The target is a Mor transcription activator domain-containing protein from Pseudoalteromonas, and the sequence shown may be just one domain of it. The binding site is a mostly helical surface, where small and medium hydrophobic side chains are flanked by charged ones.

Target: MAELTIDLAVLPHGVRVYVAVLGVQKALKLLQEHQNRMFYIPAEPGPEHEFSKVFGTDLAMRIAQEHGCKSYQVPTAGKVLAQLRNRQIIEAYKAGAHVNQLVEQFGLTRQHITNLVRQAEPDAAAIEDWLGQRGDGHLQQELF

Starting binder: SSYRLERQIRVLRELIRFAERFVRRMKRRGASESEIREVEENIRQYKAALRLLERIREERRRQ

Modelled complex:
Amino acid sequence: MAELTIDLAVLPHGVRVYVAVLGVQKALKLLQEHQNRMFYIPAEPGPEHEFSKVFGTDLAMRIAQEHGCKSYQVPTAGKVLAQLRNRQIIEAYKAGAHVNQLVEQFGLTRQHITNLVRQAEPDAAAIEDWLGQRGDGHLQQELF
Amino acid sequence: SSYRLERQIRVLRELIRFAERFVRRMKRRGASESEIREVEENIRQYKAALRLLERIREERRRQ
């Protein structure tokens, strides 16, 4: 990961251990797929355990220290994932997608999509400047 | 926006602390060098991001 692509100010506390161990992109990818899933966490989850297979044994052992021998729910990264979704919508709009396509594709209301693309145009440039990544075309729009 | 920058700096420091503790624990239990290196790479990336954000903060304070 050569750059920060996510606004870390909104990381929920329970998500931070995932990000610290797995890295930002891997943590958010796995949380997108597995948030809210329930796992029974044994006292010493091995590499064969279902949770370890998804998130790795080291994170499983860390979770077991606080939640071992209990059901554990994978935290939601809702605010961070919504930021990623919103950036995908804005990028698709700038690439020529029609609002009707975005409504169907992302399952949001037309008003929500319209507000996102209207609000983001000035903020997108400010965010790029804030991160210091202007001018690198393949990196600048992976944010949010 | 100054609030956001300071909060991101603080979160990066927390991530570095967590990851460094994890590496120490991994070494104590004899985790493989490959596993340790992966987490150490994350630490390097967080530290690089932290240095960048600290420069941006310094630039803003001069303006």

The binder is a 63-residue minibinder with two helices joined by a loop. All structures and outcomes here are computed predictions, and none is measured. Each variant is compared with the template, the best design so far, and every change is made in the binder.

Q: L53, on the second helix, rests against target W130, while R60 has no lasting contact. What does L53->M/R60->F do?

A: The variant ranks about the same, and the template stays. Its placement on the target is uncertain, so it is unclear whether methionine keeps the tryptophan contact.

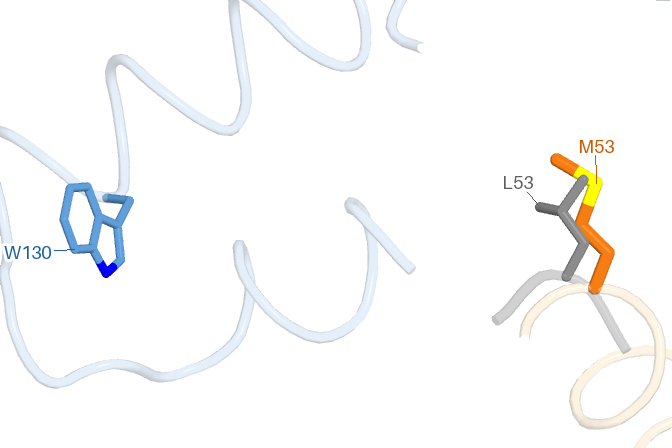
L53->M is shown near W130, with the old side chain in gray, the new one in orange and target residues in blue. In every panel, a dashed line is a polar contact in that particular model; the text counts only contacts that most of the models share.

Q: R7, on the first helix, touches target A9 and hydrogen-bonds to its backbone, but also lies near the like-charged target R16. How does R7->L fare?

A: The predicted effect is neutral, so the change is not kept. The binder shifts, and leucine still touches A9. Losing the hydrogen bond may offset any relief from charge repulsion.

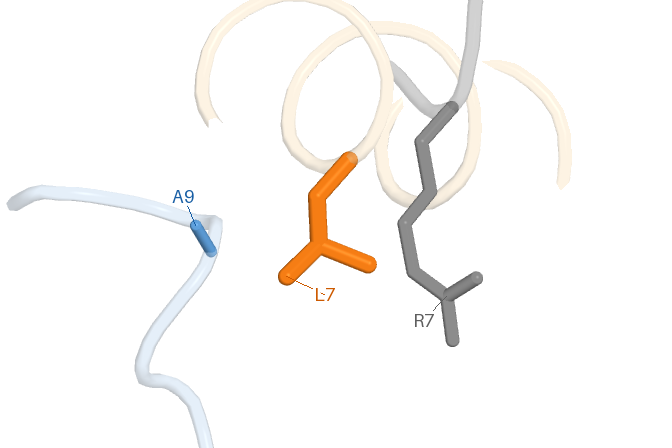
R7->L is shown beside target A9.

Q: L5 makes no steady contact, V39 grazes target A20 and V21, and A49 grazes target L4. What comes of L5->I/V39->L/A49->F?

A: This variant is predicted to bind worse and is dropped. No reliable pose emerges. The larger side chains at 39 and 49 may crowd the interface, but no single change can be blamed.

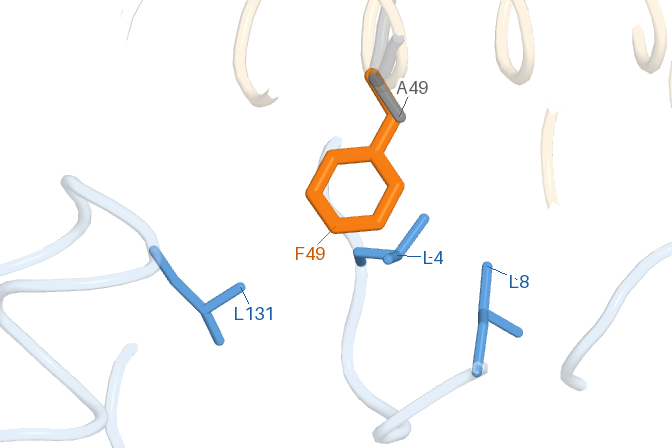
A49->F is overlaid on the template's pose near target L4, L8 and L131.

Q: R29 forms a salt bridge with target D58, while Q45 and L52 have no consistent partners. What about R29->G/Q45->R/L52->V?

A: It ranks lower, without a dependable pose, and the template holds. Glycine cannot form the salt bridge, and both glycine and valine suit helices less well than the residues they replace. Either cost could contribute.

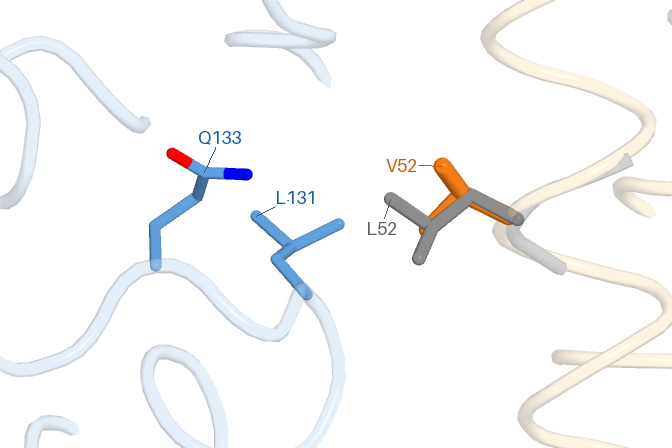
L52->V is overlaid on the template's pose near target L131 and Q133.

Q: R7 still holds the backbone of target A9 and sits close to target R16. How does R7->Y compare?

A: The predicted effect is negative, and arginine stays. The modeled placement is unreliable. Since leucine is tolerated here, loss of charge alone is an unlikely cause, and the broad, rigid ring may simply fit poorly.

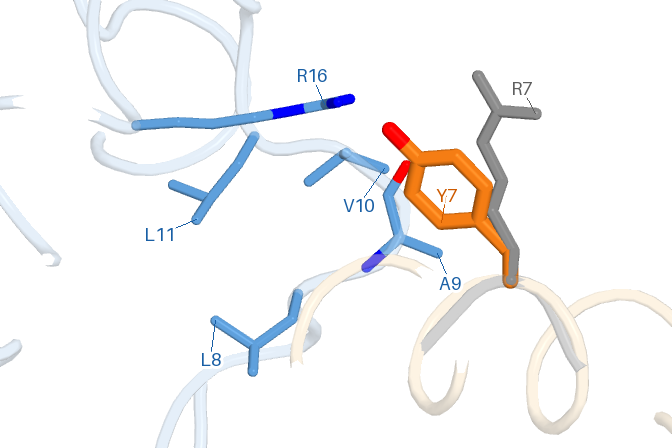
R7->Y is overlaid on the template's pose among target L8, A9, V10, L11 and R16.

Q: V11 meets target L8, and F22 lies against target V21, D58 and L59. Y46 covers target V19 and A20 and hydrogen-bonds to the V19 backbone. What follows from V11->A/F22->M/Y46->F?

A: The variant ranks worse and is set aside, with its pose unresolved. Alanine offers less hydrophobic surface, methionine gives up a flat ring, and phenylalanine lacks the hydroxyl. These losses come together, so their individual costs are unknown.

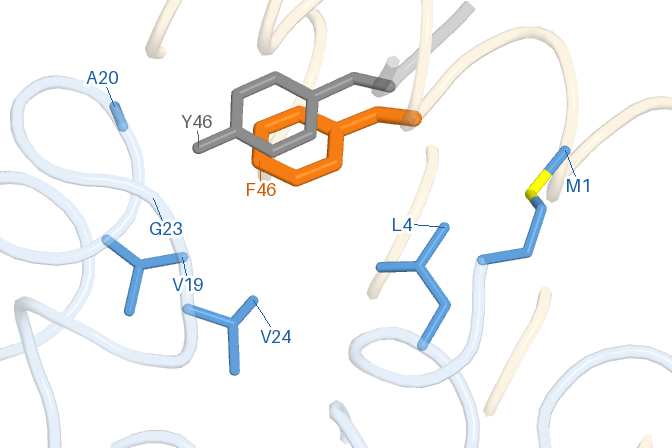
Y46->F is shown near target V19, A20, G23 and V24.

Q: Q8 hydrogen-bonds to target D7 and touches target A9. What happens with Q8->N, which shortens the side chain by one carbon?

A: It is predicted to bind better and becomes the template. In a shifted pose, N8 keeps the bond to D7 and adds one to the backbone of target L8, while binder L52 comes against target W130. The shorter amide probably matches the spacing of this target loop more closely.

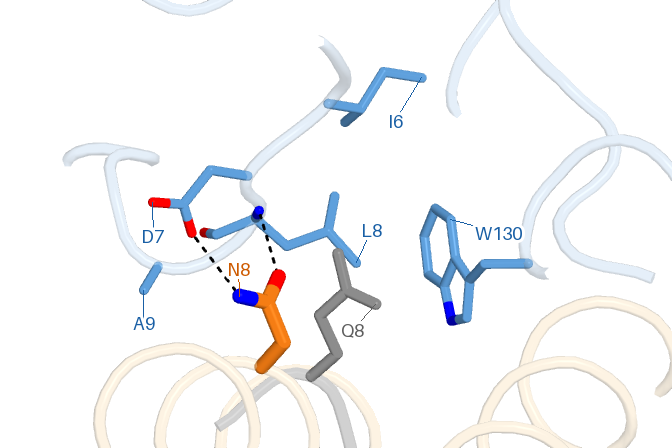
Q8->N is shown with target I6, D7, L8, A9 and W130.

Q: In this template, F18 lies against target V17 and A20. What is the effect of F18->R?

A: The variant ranks far lower, so phenylalanine stays. No trustworthy pose is found. In this setting, the ring may supply hydrophobic contact that a flexible, charged side chain cannot replace.

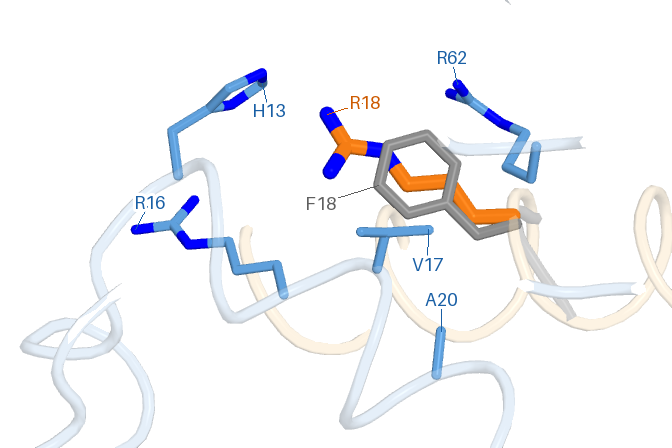
F18->R is overlaid on the template's pose near target H13, R16, V17, A20 and R62.

Q: R7 now forms a salt bridge with target D7 and touches target A9. Y46 contacts target A20 and bonds to the backbone of target V19. How does R7->K/Y46->F do?

A: The predicted effect is positive, and both changes enter the template. The binder moves, with K7 touching A9 and bonding to its backbone, and F46 covering V19 and A20. N8 gains a bond to the A9 backbone, while L52 leaves target W130. The tyrosine hydroxyl appears dispensable here, which suggests that the earlier loss with Y46->F involved its companions. Neither change earns the credit alone.

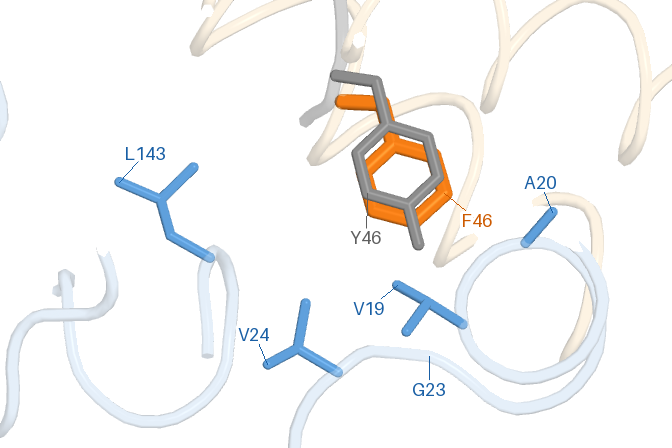
Y46->F is shown with target V19, A20, G23, V24 and L143.

Q: N42 hydrogen-bonds to the backbone of target V21 and touches target G23. What does the similarly shaped replacement N42->D bring?

A: It is predicted to bind much worse and is discarded. Its placement is uncertain, but chemistry suggests a reason. Asparagine can donate a hydrogen bond to a backbone carbonyl, whereas aspartate cannot and would bring a negative charge close to that oxygen.

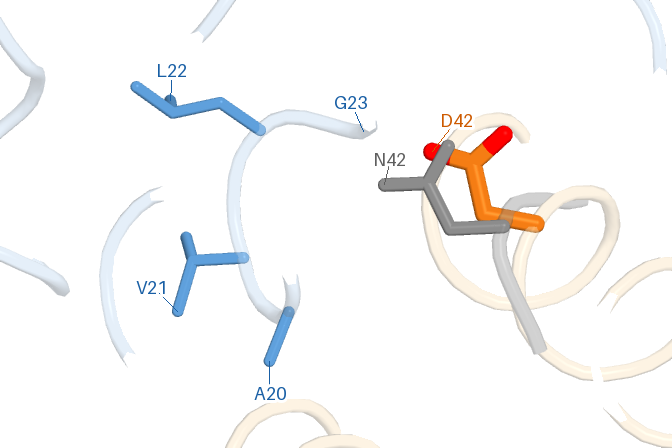
N42->D is overlaid on the template's pose beside target A20, V21, L22 and G23.

Q: E35, on the second helix, has no steady contact in this template, though it lies near target D58 in the starting design. What comes of E35->A?

A: The variant ranks higher and is carried forward. Alanine only brushes D58, but the pose shifts: F18 now engages target V17 and R62, while binder A19 loses target A20. Removing a negative charge near D58 may ease repulsion and let the binder settle differently.

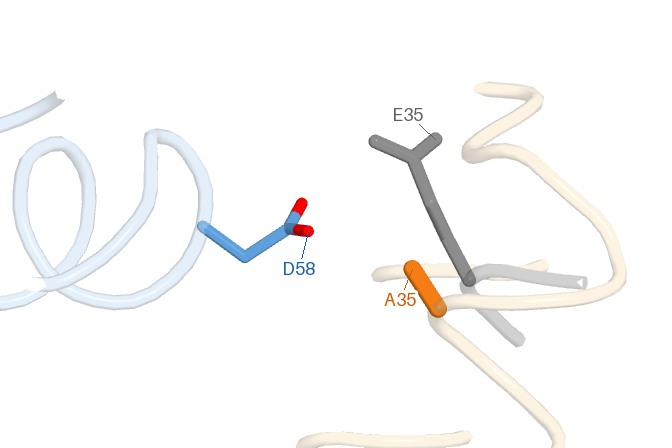
E35->A is shown near target D58.

Q: E14 makes a salt bridge with target R16, and V39 lightly touches target A20 and V21. How does E14->W/V39->W fare?

A: The predicted effect is strongly negative, and the template is unchanged. The model cannot place this variant reliably. It gives up a charge pair and puts a very large ring at a position that may have little room, and either could be costly.

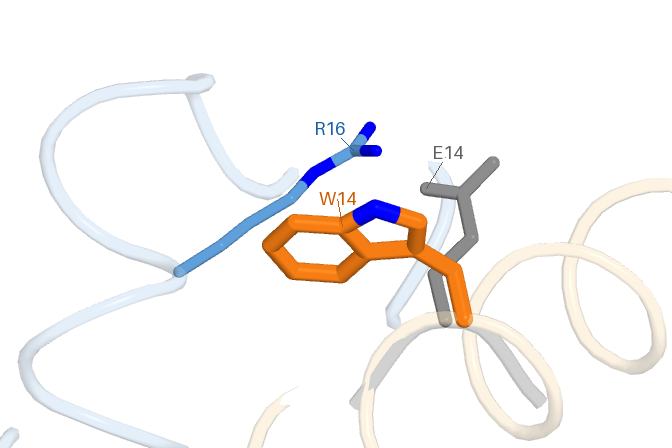
E14->W is overlaid on the template's pose next to target R16.

Q: F18 now touches target V17, A20 and R62. What does F18->R do in this template?

A: It ranks far worse and is not kept, again with no dependable pose. On its own, the change plausibly removes useful ring contacts while adding positive charge near target R16 and R62.

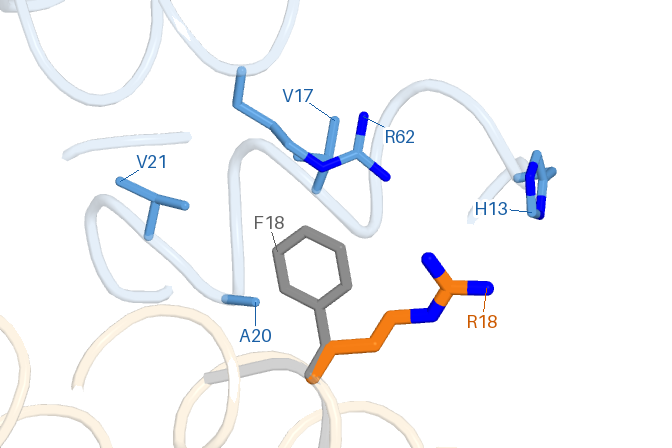
F18->R is overlaid on the template's pose among target H13, V17, A20, V21 and R62.

Q: F18 has those same partners, R25 skims target Q65, and A31, in the loop, skims target D58. What about F18->R/R25->F/A31->S?

A: This variant is predicted to bind better and becomes the template. In a shifted pose, R18 lies along target R16, F25 rests on target M61, R62 and Q65, and S31 hydrogen-bonds to D58. Binder A19 regains target A20, and F22 picks up target L59.

Because F18->R alone ranks far worse on the same template, one or both companions must make the difference. The ring at 25 may replace the anchor lost at 18, and removing R25 also offsets the added charge. Their contribution cannot be separated from that of S31.

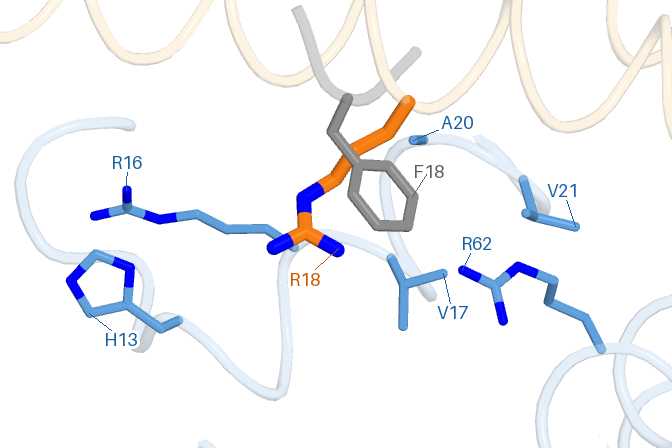
F18->R is shown with target H13, R16, V17, A20, V21 and R62.

Q: V11 sits against target L8. What follows from V11->W?

A: The variant ranks much lower, and valine stays. With no reliable pose, crowding is only an inference, but tryptophan is probably too large for this spot. The earlier variant containing alanine here also ranks lower, though it carries other changes.

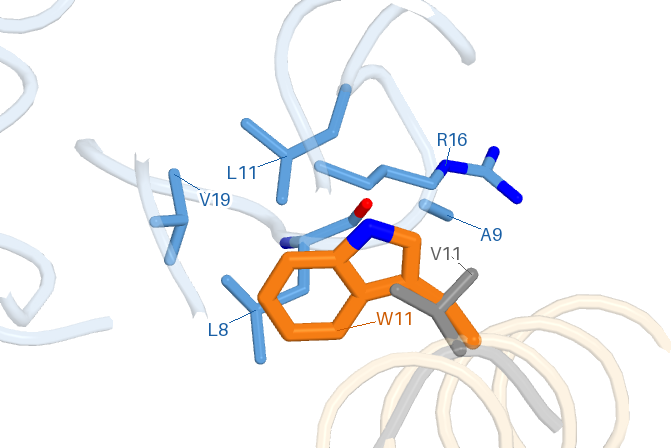
V11->W is overlaid on the template's pose near target L8, A9, L11, R16 and V19.

Q: F25 contacts target M61, R62 and Q65. V39 grazes target A20 and V21, and N42 bonds to the backbone of both. What does F25->S/V39->R/N42->F do?

A: It is predicted to bind far worse, so the template stands. The pose is unresolved. The variant removes the ring at 25 and the hydrogen-bonding amide at 42 while enlarging 39, and any of these could explain the drop.

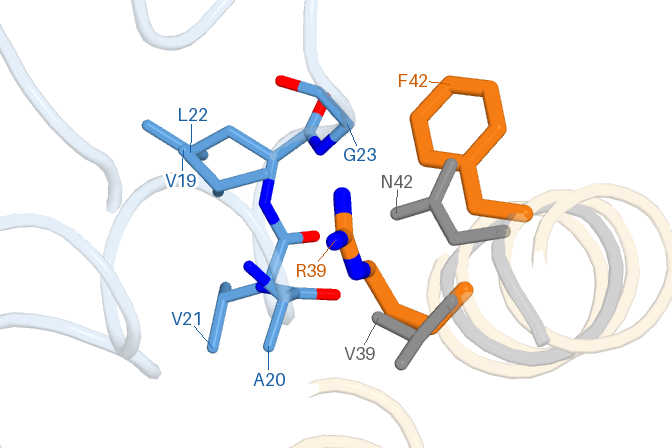
N42->F and V39->R are overlaid on the template's pose near target V19, A20, V21, L22 and G23.

The best design overall carries R7->K/Q8->N/F18->R/R25->F/A31->S/E35->A/Y46->F. It is predicted to bind far better than the starting binder, and its interface is modeled with confidence.

Final binder: SSYRLEKNIRVLRELIRRAERFVRFMKRRGSSESAIREVEENIRQFKAALRLLERIREERRRQ

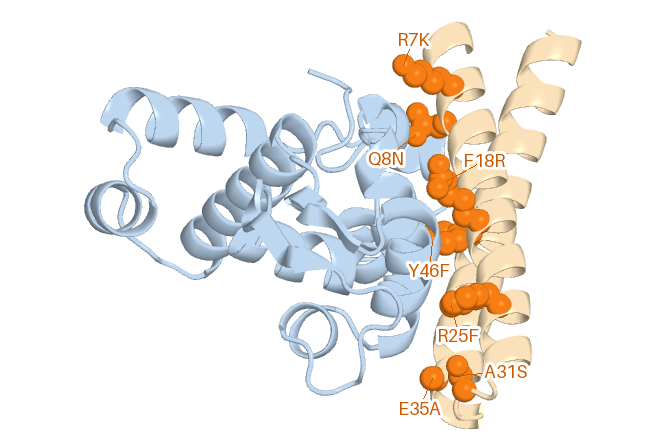
The final complex shows the target in pale blue, the binder in pale orange and the side chains that differ from the start as orange spheres.

For this target, the predictions favor a hydrophobic core running along the binder's first helix. Moderately sized V11 and L12 meet target L8, while L15 and A19, joined by F46 from the second helix, cover the target surface around V19 and A20. The rings of F22 and F25 extend the contact across target V21 and the stretch from D58 to Q65.

Around that core, the predictions favor short amides at binder positions 8 and 42, where they reach the target backbone. They also retain complementary charges, pairing binder R4 with target D7, binder E14 with target R16, and binder R29 with target D58, which S31 also bonds. Small, neutral alanine is preferred to glutamate at binder position 35.

The binder changes they disfavor are tyrosine at 7, tryptophan at 11, aspartate at 42, and arginine at 18 without the accompanying changes at 25 and 31. Every variant that enlarges V39 also ranks lower, though always alongside other changes.